**Computed effects of paratope mutations in a nanobody against the ribonuclease VapC**

The surface of the target that the binder covers is built mainly from helices, with a short strand and loop residues at its margins. Greasy side chains lie beside acidic ones, and a basic arginine sits among them. The target is ribonuclease VapC from Acidobacteriota, the toxin half of a toxin–antitoxin pair, and the binder is a nanobody. Every structure and every effect on binding described here is a reasonable guess from a computer model, not a laboratory measurement.

Target sequence, VapC: MTSILIDSDILIEVSRGRDAGLVTKWDSLARSQAVLVCSPVTVAELWHGARPQEHKILEDLFAVIQCVPIDLEIGRRAGDYLRVFAKSHSVELGDALIAATASLHGLELWTRNRRHYPMKGLAFF

Starting binder sequence: QVQLVESGGGLVQVGGSLRLSCVVSGSSSSFGLLGWYRQAPGKRREMVADITFFGTTRYAGSVKGRFTISRDNAKKTSYLQMNNVKPEDTGVYYCRLSNRNSYWGQGTQVTVSS

A model of the two together, with the target as the first chain:
Amino acid sequence: MTSILIDSDILIEVSRGRDAGLVTKWDSLARSQAVLVCSPVTVAELWHGARPQEHKILEDLFAVIQCVPIDLEIGRRAGDYLRVFAKSHSVELGDALIAATASLHGLELWTRNRRHYPMKGLAFF
Amino acid sequence: QVQLVESGGGLVQVGGSLRLSCVVSGSSSSFGLLGWYRQAPGKRREMVADITFFGTTRYAGSVKGRFTISRDNAKKTSYLQMNNVKPEDTGVYYCRLSNRNSYWGQGTQVTVSS
Repeated sequence: MTSILIDSDILIEVSRGRDAGLVTKWDSLARSQAVLVCSPVTVAELWHGARPQEHKILEDLFAVIQCVPIDLEIGRRAGDYLRVFAKSHSVELGDALIAATASLHGLELWTRNRRHYPMKGLAFF
Repeated sequence: QVQLVESGGGLVQVGGSLRLSCVVSGSSSSFGLLGWYRQAPGKRREMVADITFFGTTRYAGSVKGRFTISRDNAKKTSYLQMNNVKPEDTGVYYCRLSNRNSYWGQGTQVTVSS
């Protein structure tokens, strides 16, 4: 069973429905047995950036996506990532937490900003 | 909690038309896969049609070209337009919502008569 961690940029574009390639991938996943998950970081980013008319669709979106909590192990791994990559690749805390979540839980990361994720061993969807 | 309520079933003559509706209430169904299934007496429940949030449809071969599924995301409703019905379309039609879980309605009877 494939578990996919969905980054903010993907969820934003899915919620707006304007990118045909992303809509096609979403539709295929909707018919699959894939497990879709997100990070609290992603939830915070979407709600921070949401326009008032987008609140309802975001509520609906998060009703079908399971949120993976951030715990001590994820925090520690994210800190290790920042030690290595913050300056060299401009990796921010949010990116590091998402990468740590994907790494520790064996998730495939779905993002359009792979440059934010220089960490080795990450699987991408 | 999530509830699915079918309506629109009934008696229809061979070659006729019927429109089924399914209203979803409760938690979010906007991104869930909405579908219609049917079960004839003594047979297994079979997929008839489903439709994604973005409107991508899939049909069973036996109904393709005769049935049309649609959805109104604002009303949380799916529709099954049944045209040119045949006796083999007789059965109980069930609405399904598939997301993290699978939810079913109680079913609505469709009977095709000559």

Residues are numbered sequentially along each chain, not by an antibody scheme. On the target, the helical part of the site includes Val14, Val23, Trp26, Asp27, Arg31 and the stretch Glu59 to Val64; Ile65 and Gln66 belong to the strand. The binder meets it with three loops, CDR1, CDR2 and CDR3.

The first variant carries p.Ser98Lys in CDR3. The starting binder has no dependable modelled placement, so the contacts of Ser98 cannot be stated. The interaction made by this variant is predicted to gain strength over the starting sequence, and Lys98 enters the parent sequence. Its side chain hydrogen-bonds to the backbone of target Ala30 and Ser32. A long, basic chain probably reaches these polar groups more easily than a short serine.

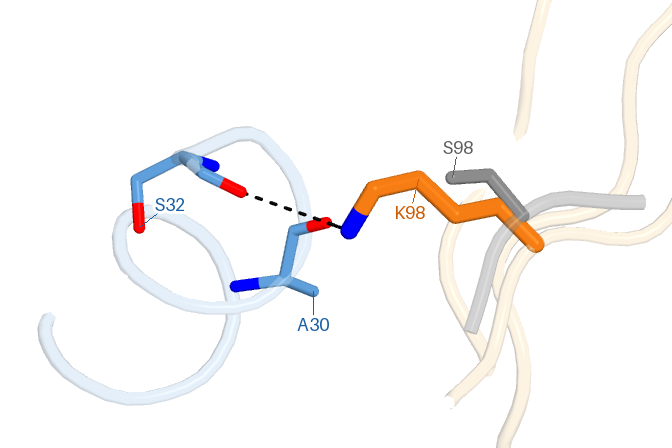
Close-up of p.Ser98Lys, with the old side chain gray, the new one orange, and target residues Ala30 and Ser32 blue. Throughout, dashed lines are the polar contacts of just the one model drawn; the description keeps to bonds found in a majority of the models.

The next variant carries p.Asp50Tyr in CDR2. In the parent sequence, Asp50 forms a salt bridge with target Arg31. With p.Asp50Tyr in place, the binder is expected to bind the target much worse, and Asp50 is kept. The model no longer places Tyr50 reliably. Tyrosine has no negative charge to pair with Arg31, which is the likely reason.

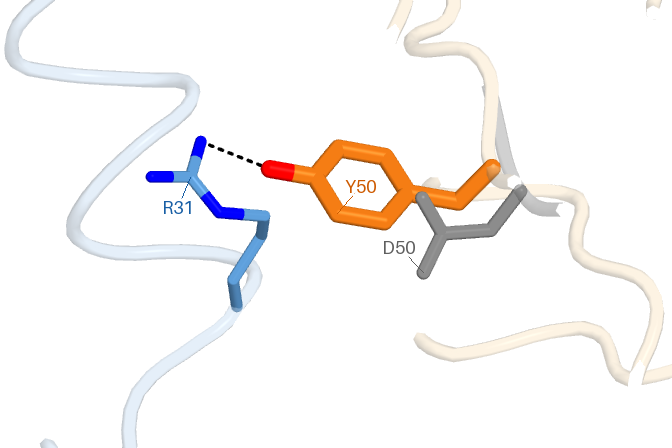
Close-up of p.Asp50Tyr, with target residue Arg31.

The variant p.Phe31Met + p.Thr52Trp changes CDR1 and CDR2 together. Phe31 packs against target Trp26, Ile57, Asp60, Leu61 and Val64, while Thr52 hydrogen-bonds to Asp27 and packs on it. With both mutations in place, the binder is predicted to underperform the parent sequence by a wide margin, and neither is carried forward. No trustworthy arrangement emerges for the new side chains. Tryptophan probably cannot fill the small, polar role of Thr52, but the two effects cannot be separated.

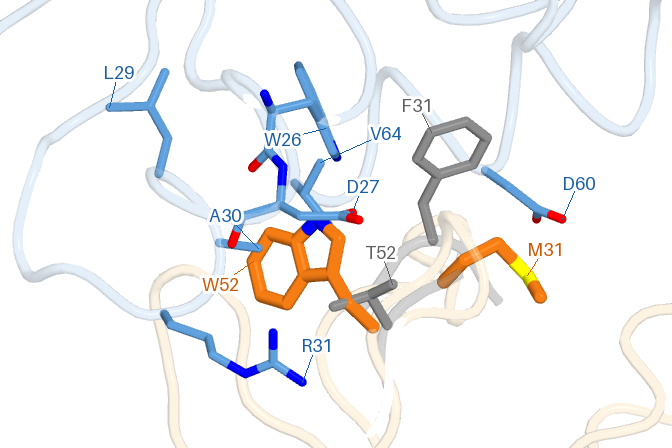
Close-up of p.Phe31Met + p.Thr52Trp, laid onto the earlier design's pose, with target residues Trp26, Asp27, Leu29, Ala30, Arg31, Asp60 and Val64.

In CDR3, p.Arg100Lys replaces a residue that packs on target Val64 and Gln66. With this mutation installed, the binder is predicted to prove equivalent to its parent, which stays unchanged. Lys100 packs on Ala63 and Val64 instead. Both side chains are long and positively charged, so a similar result is chemically reasonable.

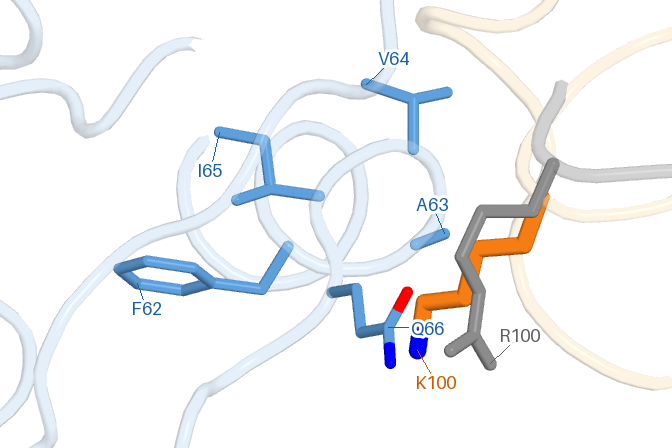
Close-up of p.Arg100Lys, with target residues Phe62, Ala63, Val64, Ile65 and Gln66.

The variant p.Ser28Asn + p.Asp50Glu pairs a CDR1 mutation with one in CDR2. Ser28 makes only slight contact with target Asp60, whereas Asp50 holds the salt bridge with Arg31. The interaction made by this variant is predicted to lose much of its strength against the parent sequence, so both original residues remain. Neither new side chain has a dependable modelled position. Glutamate keeps the negative charge but is longer, which may disturb the pairing; the part played by Asn28 is unresolved.

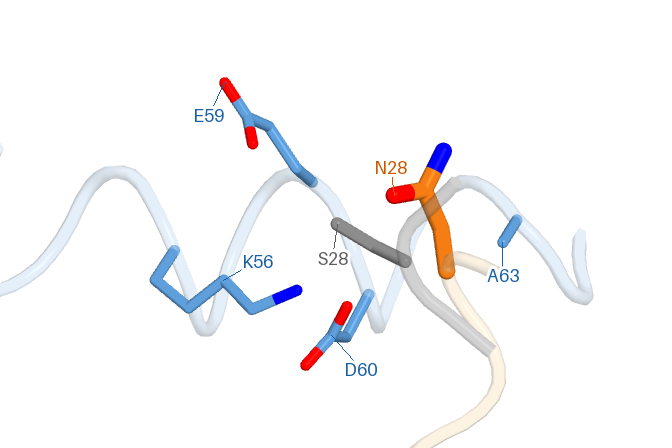
Close-up of p.Ser28Asn, with target residues Lys56, Glu59, Asp60 and Ala63.

The mutation p.Arg58His lies in CDR2. Arg58 packs along target Arg31 even though the two carry like charges. With His58 in place, the binder is expected to bind the target worse, and Arg58 stays. The new contacts cannot be read with confidence. Histidine is shorter than arginine and may cover Arg31 less well.

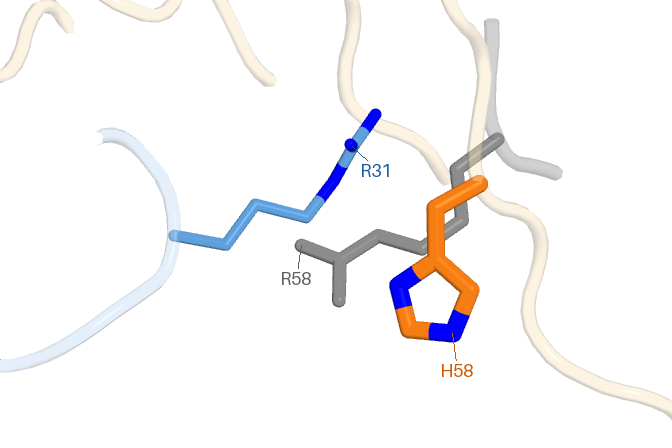
Close-up of p.Arg58His, with target residue Arg31.

The variant p.Phe31Tyr + p.Asn99Thr touches CDR1 and CDR3. Phe31 has the broad packing described above, and Asn99 packs on target Val64. With both mutations in place, the binder is predicted to match the parent sequence, which is retained. Tyr31 packs only on Asp60 and Leu61, while Thr99 still packs on Val64. The added hydroxyl makes tyrosine more polar than phenylalanine, which may suit the greasy part of this site less well, but the pair does not show what each change contributes.

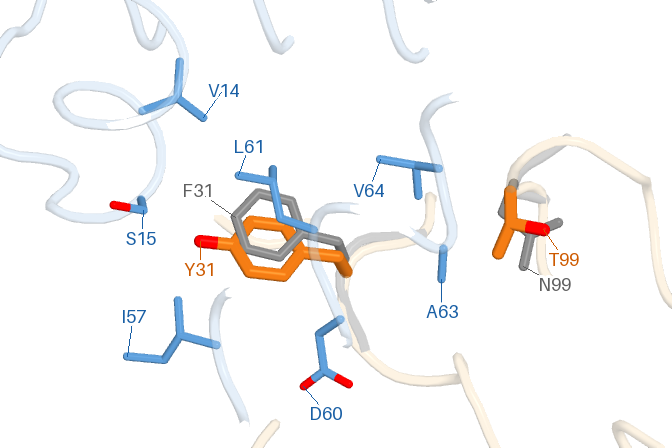
Close-up of p.Phe31Tyr + p.Asn99Thr, with target residues Val14, Ser15, Ile57, Asp60, Leu61, Ala63 and Val64.

Here p.Asn99Thr stands alone, replacing the asparagine that packs on target Val64. With this mutation installed, the binder is predicted to prove far superior to its parent, and Thr99 is carried forward. Thr99 packs on the same valine. Its methyl group probably suits Val64 better than asparagine's polar amide, though the unchanged contact does not account for so large an effect. Set beside the previous variant, this suggests that Tyr31 offsets the benefit of Thr99.

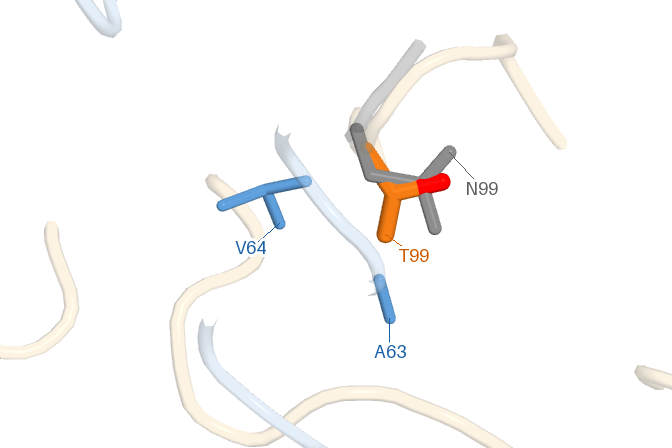
Close-up of p.Asn99Thr, with target residues Ala63 and Val64.

The variant p.Ser30Asn + p.Thr56Asn alters CDR1 and CDR2. Ser30 hydrogen-bonds to target Asp60. Thr56 hydrogen-bonds to Asp27 through its side chain and to Arg31 through its backbone. The interaction made by this variant is predicted to gain strength over the parent sequence, and both asparagines are adopted. Asn30 now only grazes Asp60, while Asn56 packs on Asp27, keeps the backbone bond to Arg31 and adds one from its side chain. Arg100 also gains a hydrogen bond to the backbone of Phe62. Asparagine's polar amide plausibly suits Arg31, but the gain belongs to the pair.

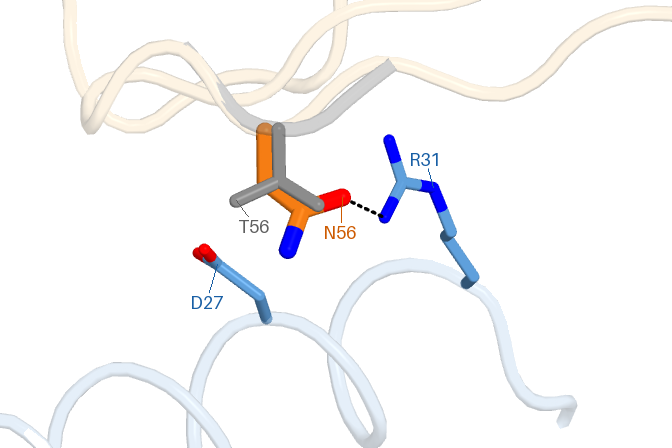
Close-up of p.Thr56Asn, with target residues Asp27 and Arg31.

The mutation p.Arg100Ile removes a side chain that now hydrogen-bonds to the backbone of target Phe62, Ala63 and Ile65 and packs on Ala63 through Gln66. With Ile100 in place, the binder is expected to bind the target about equally well, and Arg100 stays. Isoleucine loses the hydrogen bonds but packs on the same four residues. Its greasy surface may compensate for the lost polar contacts.

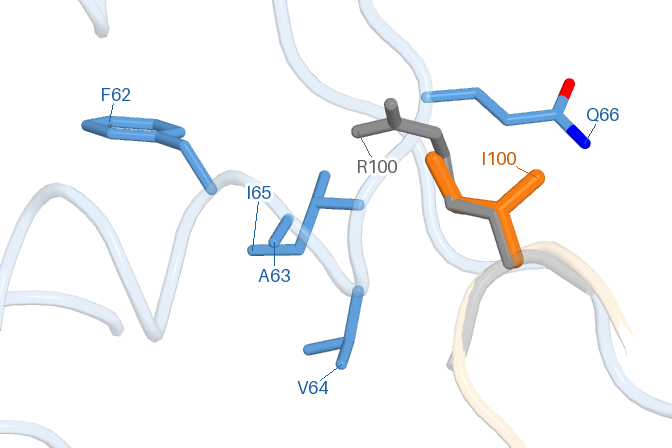
Close-up of p.Arg100Ile, with target residues Phe62, Ala63, Val64, Ile65 and Gln66.

At CDR2, p.Arg58Tyr replaces the arginine packed on target Arg31. With this mutation in place, the binder is predicted to match the parent sequence, which does not change. Tyr58 also packs on Arg31, although Asn56 loses its backbone hydrogen bond there. An aromatic ring can lie against an arginine without bringing a second positive charge.

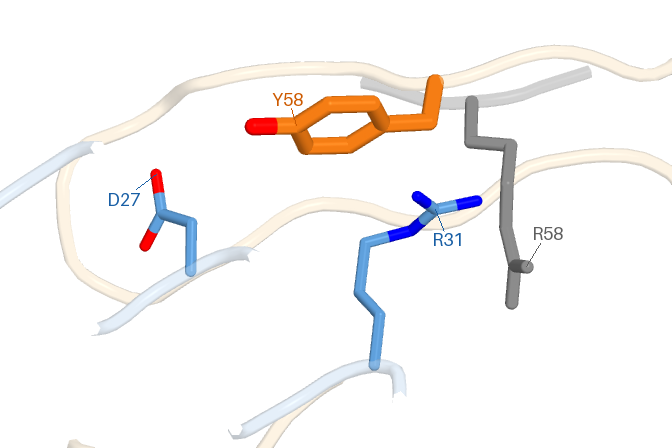
Close-up of p.Arg58Tyr, with target residues Asp27 and Arg31.

The variant p.Phe31Gly strips away the CDR1 side chain that packs on target Trp26, Ile57, Asp60, Leu61 and Val64. With Gly31 installed, the binder is predicted to prove superior to its parent, and glycine is carried forward. Gly31 itself only brushes Asp60 and Val64. Nearby, Ser29 gains a hydrogen bond to Asp60, and Phe53 packs on Asp60 and Leu61; Phe54 loses its contact with Gly17. The smaller residue may make room for these neighbors, though the contacts do not fully explain the gain.

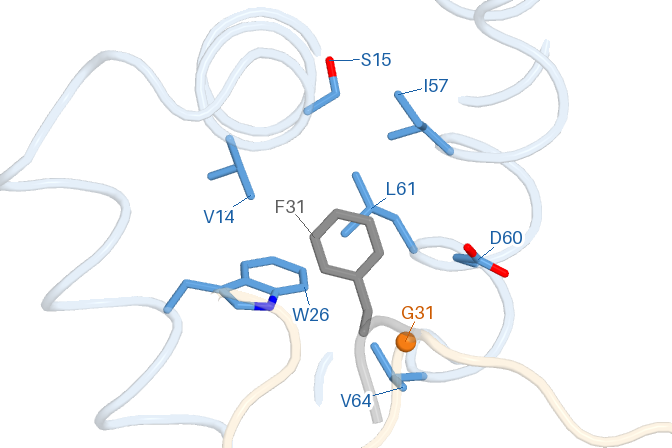
Close-up of p.Phe31Gly, with target residues Val14, Ser15, Trp26, Ile57, Asp60, Leu61 and Val64.

The mutation p.Arg100Ile is now made beside Gly31. Arg100 has the same backbone hydrogen bonds and packing as before. The interaction made by this variant is predicted to keep the strength of the parent sequence, and Arg100 remains. Ile100 again packs on Ala63, Val64, Ile65 and Gln66, while Ser29 loses its hydrogen bonds to Asp60. Retained greasy packing is a plausible reason for the balance.

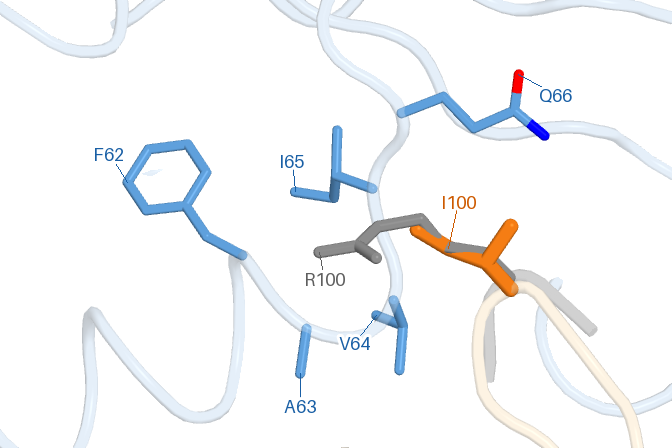
Close-up of p.Arg100Ile in the Gly31 background, with target residues Phe62, Ala63, Val64, Ile65 and Gln66.

The variant p.Gly31Trp + p.Lys98Trp puts a large aromatic residue in both CDR1 and CDR3. Gly31 makes little contact, while Lys98 hydrogen-bonds to the backbone of target Ala30 and Ser32. With both in place, the binder is expected to bind the target far worse, and neither is kept. Trp31 packs widely, on Val14, Ser15, Trp26, Asp60, Leu61 and Val64, yet Ser29 and Phe53 lose contacts with Asp60. Trp98 packs on Gln33 and cannot replace lysine's charge, a likely cost, though the two mutations are not separated.

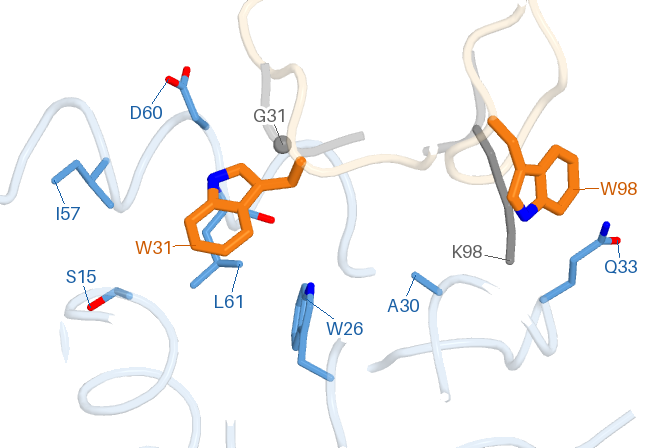
Close-up of p.Gly31Trp + p.Lys98Trp, with target residues Ser15, Trp26, Ala30, Gln33, Ile57, Asp60 and Leu61.

In CDR1, p.Leu33Phe replaces a leucine that packs on target Arg31. With Phe33 in place, the binder is predicted to underperform the parent sequence by a wide margin, and Leu33 stays. Phe33 makes only light contact with Ala30 and Arg31. Asn56 trades its side-chain bond to Arg31 for one to Asp27, and Lys98 loses its bond to Ser32. The bulkier ring probably fits poorly here.

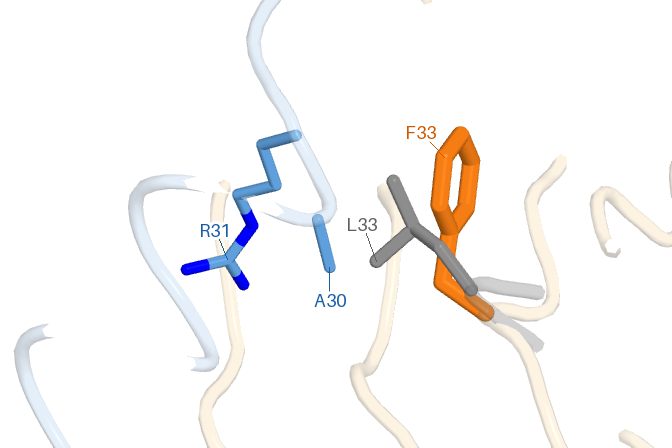
Close-up of p.Leu33Phe, with target residues Ala30 and Arg31.

The mutation p.Arg58Tyr is now tested beside Gly31, again replacing the arginine packed on target Arg31. With Tyr58 installed, the binder is predicted to prove equivalent to its parent, which is unchanged. Tyr58 keeps the packing on Arg31. Asn56 gains a hydrogen bond to Asp27, while Ser29 and Phe53 lose contacts with Asp60. Aromatic packing on Arg31 may again stand in for arginine.

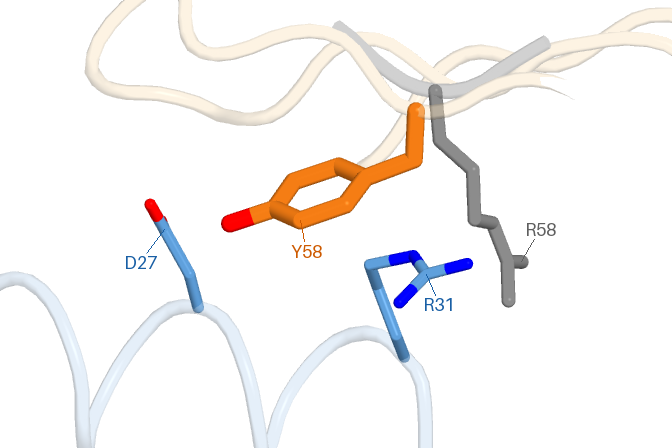
Close-up of p.Arg58Tyr in the Gly31 background, with target residues Asp27 and Arg31.

The variant p.Arg58Lys alters the same CDR2 residue and its packing on target Arg31. The interaction made by this variant is predicted to keep the strength of the parent sequence, and Arg58 is retained. Lys58 still packs on Arg31, and Asp50 now packs there too. Lysine preserves both length and positive charge, consistent with little change.

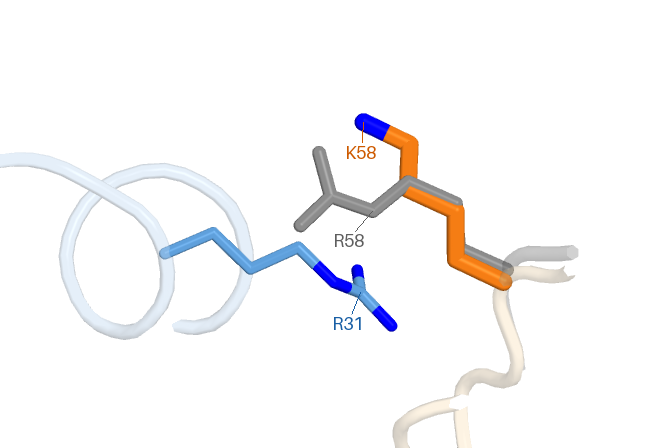
Close-up of p.Arg58Lys, with target residue Arg31.

The best design overall is therefore the p.Phe31Gly variant, which combines Asn30, Gly31, Asn56, Lys98 and Thr99. It is predicted to bind far better than the starting sequence, and its modelled interface is confident.

Best binder sequence: QVQLVESGGGLVQVGGSLRLSCVVSGSSSNGGLLGWYRQAPGKRREMVADITFFGNTRYAGSVKGRFTISRDNAKKTSYLQMNNVKPEDTGVYYCRLKTRNSYWGQGTQVTVSS

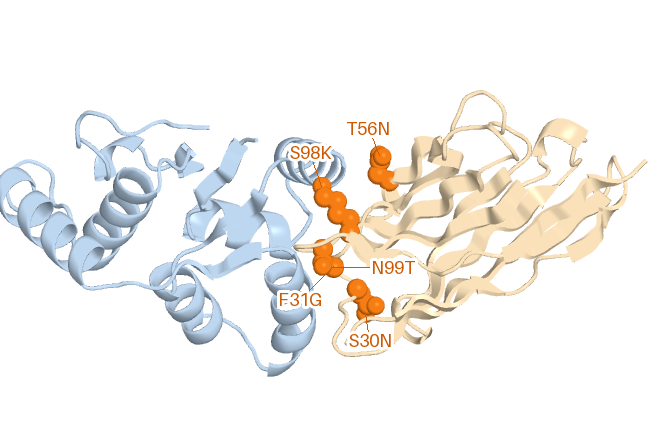
The whole final complex, with the target pale blue, the binder pale orange, and the side chains that differ from the start shown as orange spheres.

The predictions favor a binder that surrounds target Arg31 with complementary chemistry: a short acid at position 50, leucine at 33, and a long or aromatic side chain at 58, where arginine, lysine and tyrosine score alike but histidine does worse. Asparagine at 56 adds polar contacts to Arg31, though its benefit is known only together with Asn30. Lysine at 98 suits the exposed backbone of Ala30 and Ser32, and threonine at 99 suits Val64. Position 100 is tolerant, provided the side chain still packs near Ala63 and Val64. Phe53 and Phe54 supply greasy contacts, Phe54 with Val14, Val23 and Trp26, while Ser29 bonds to Asp60; none of these three was varied. At 31, glycine is favored over phenylalanine, despite making less contact. The predictions advise against losing the acid at 50 or enlarging Leu33. They also urge caution with tryptophan at 31, 52 or 98, and with glutamate at 50, since those were tried only alongside other mutations.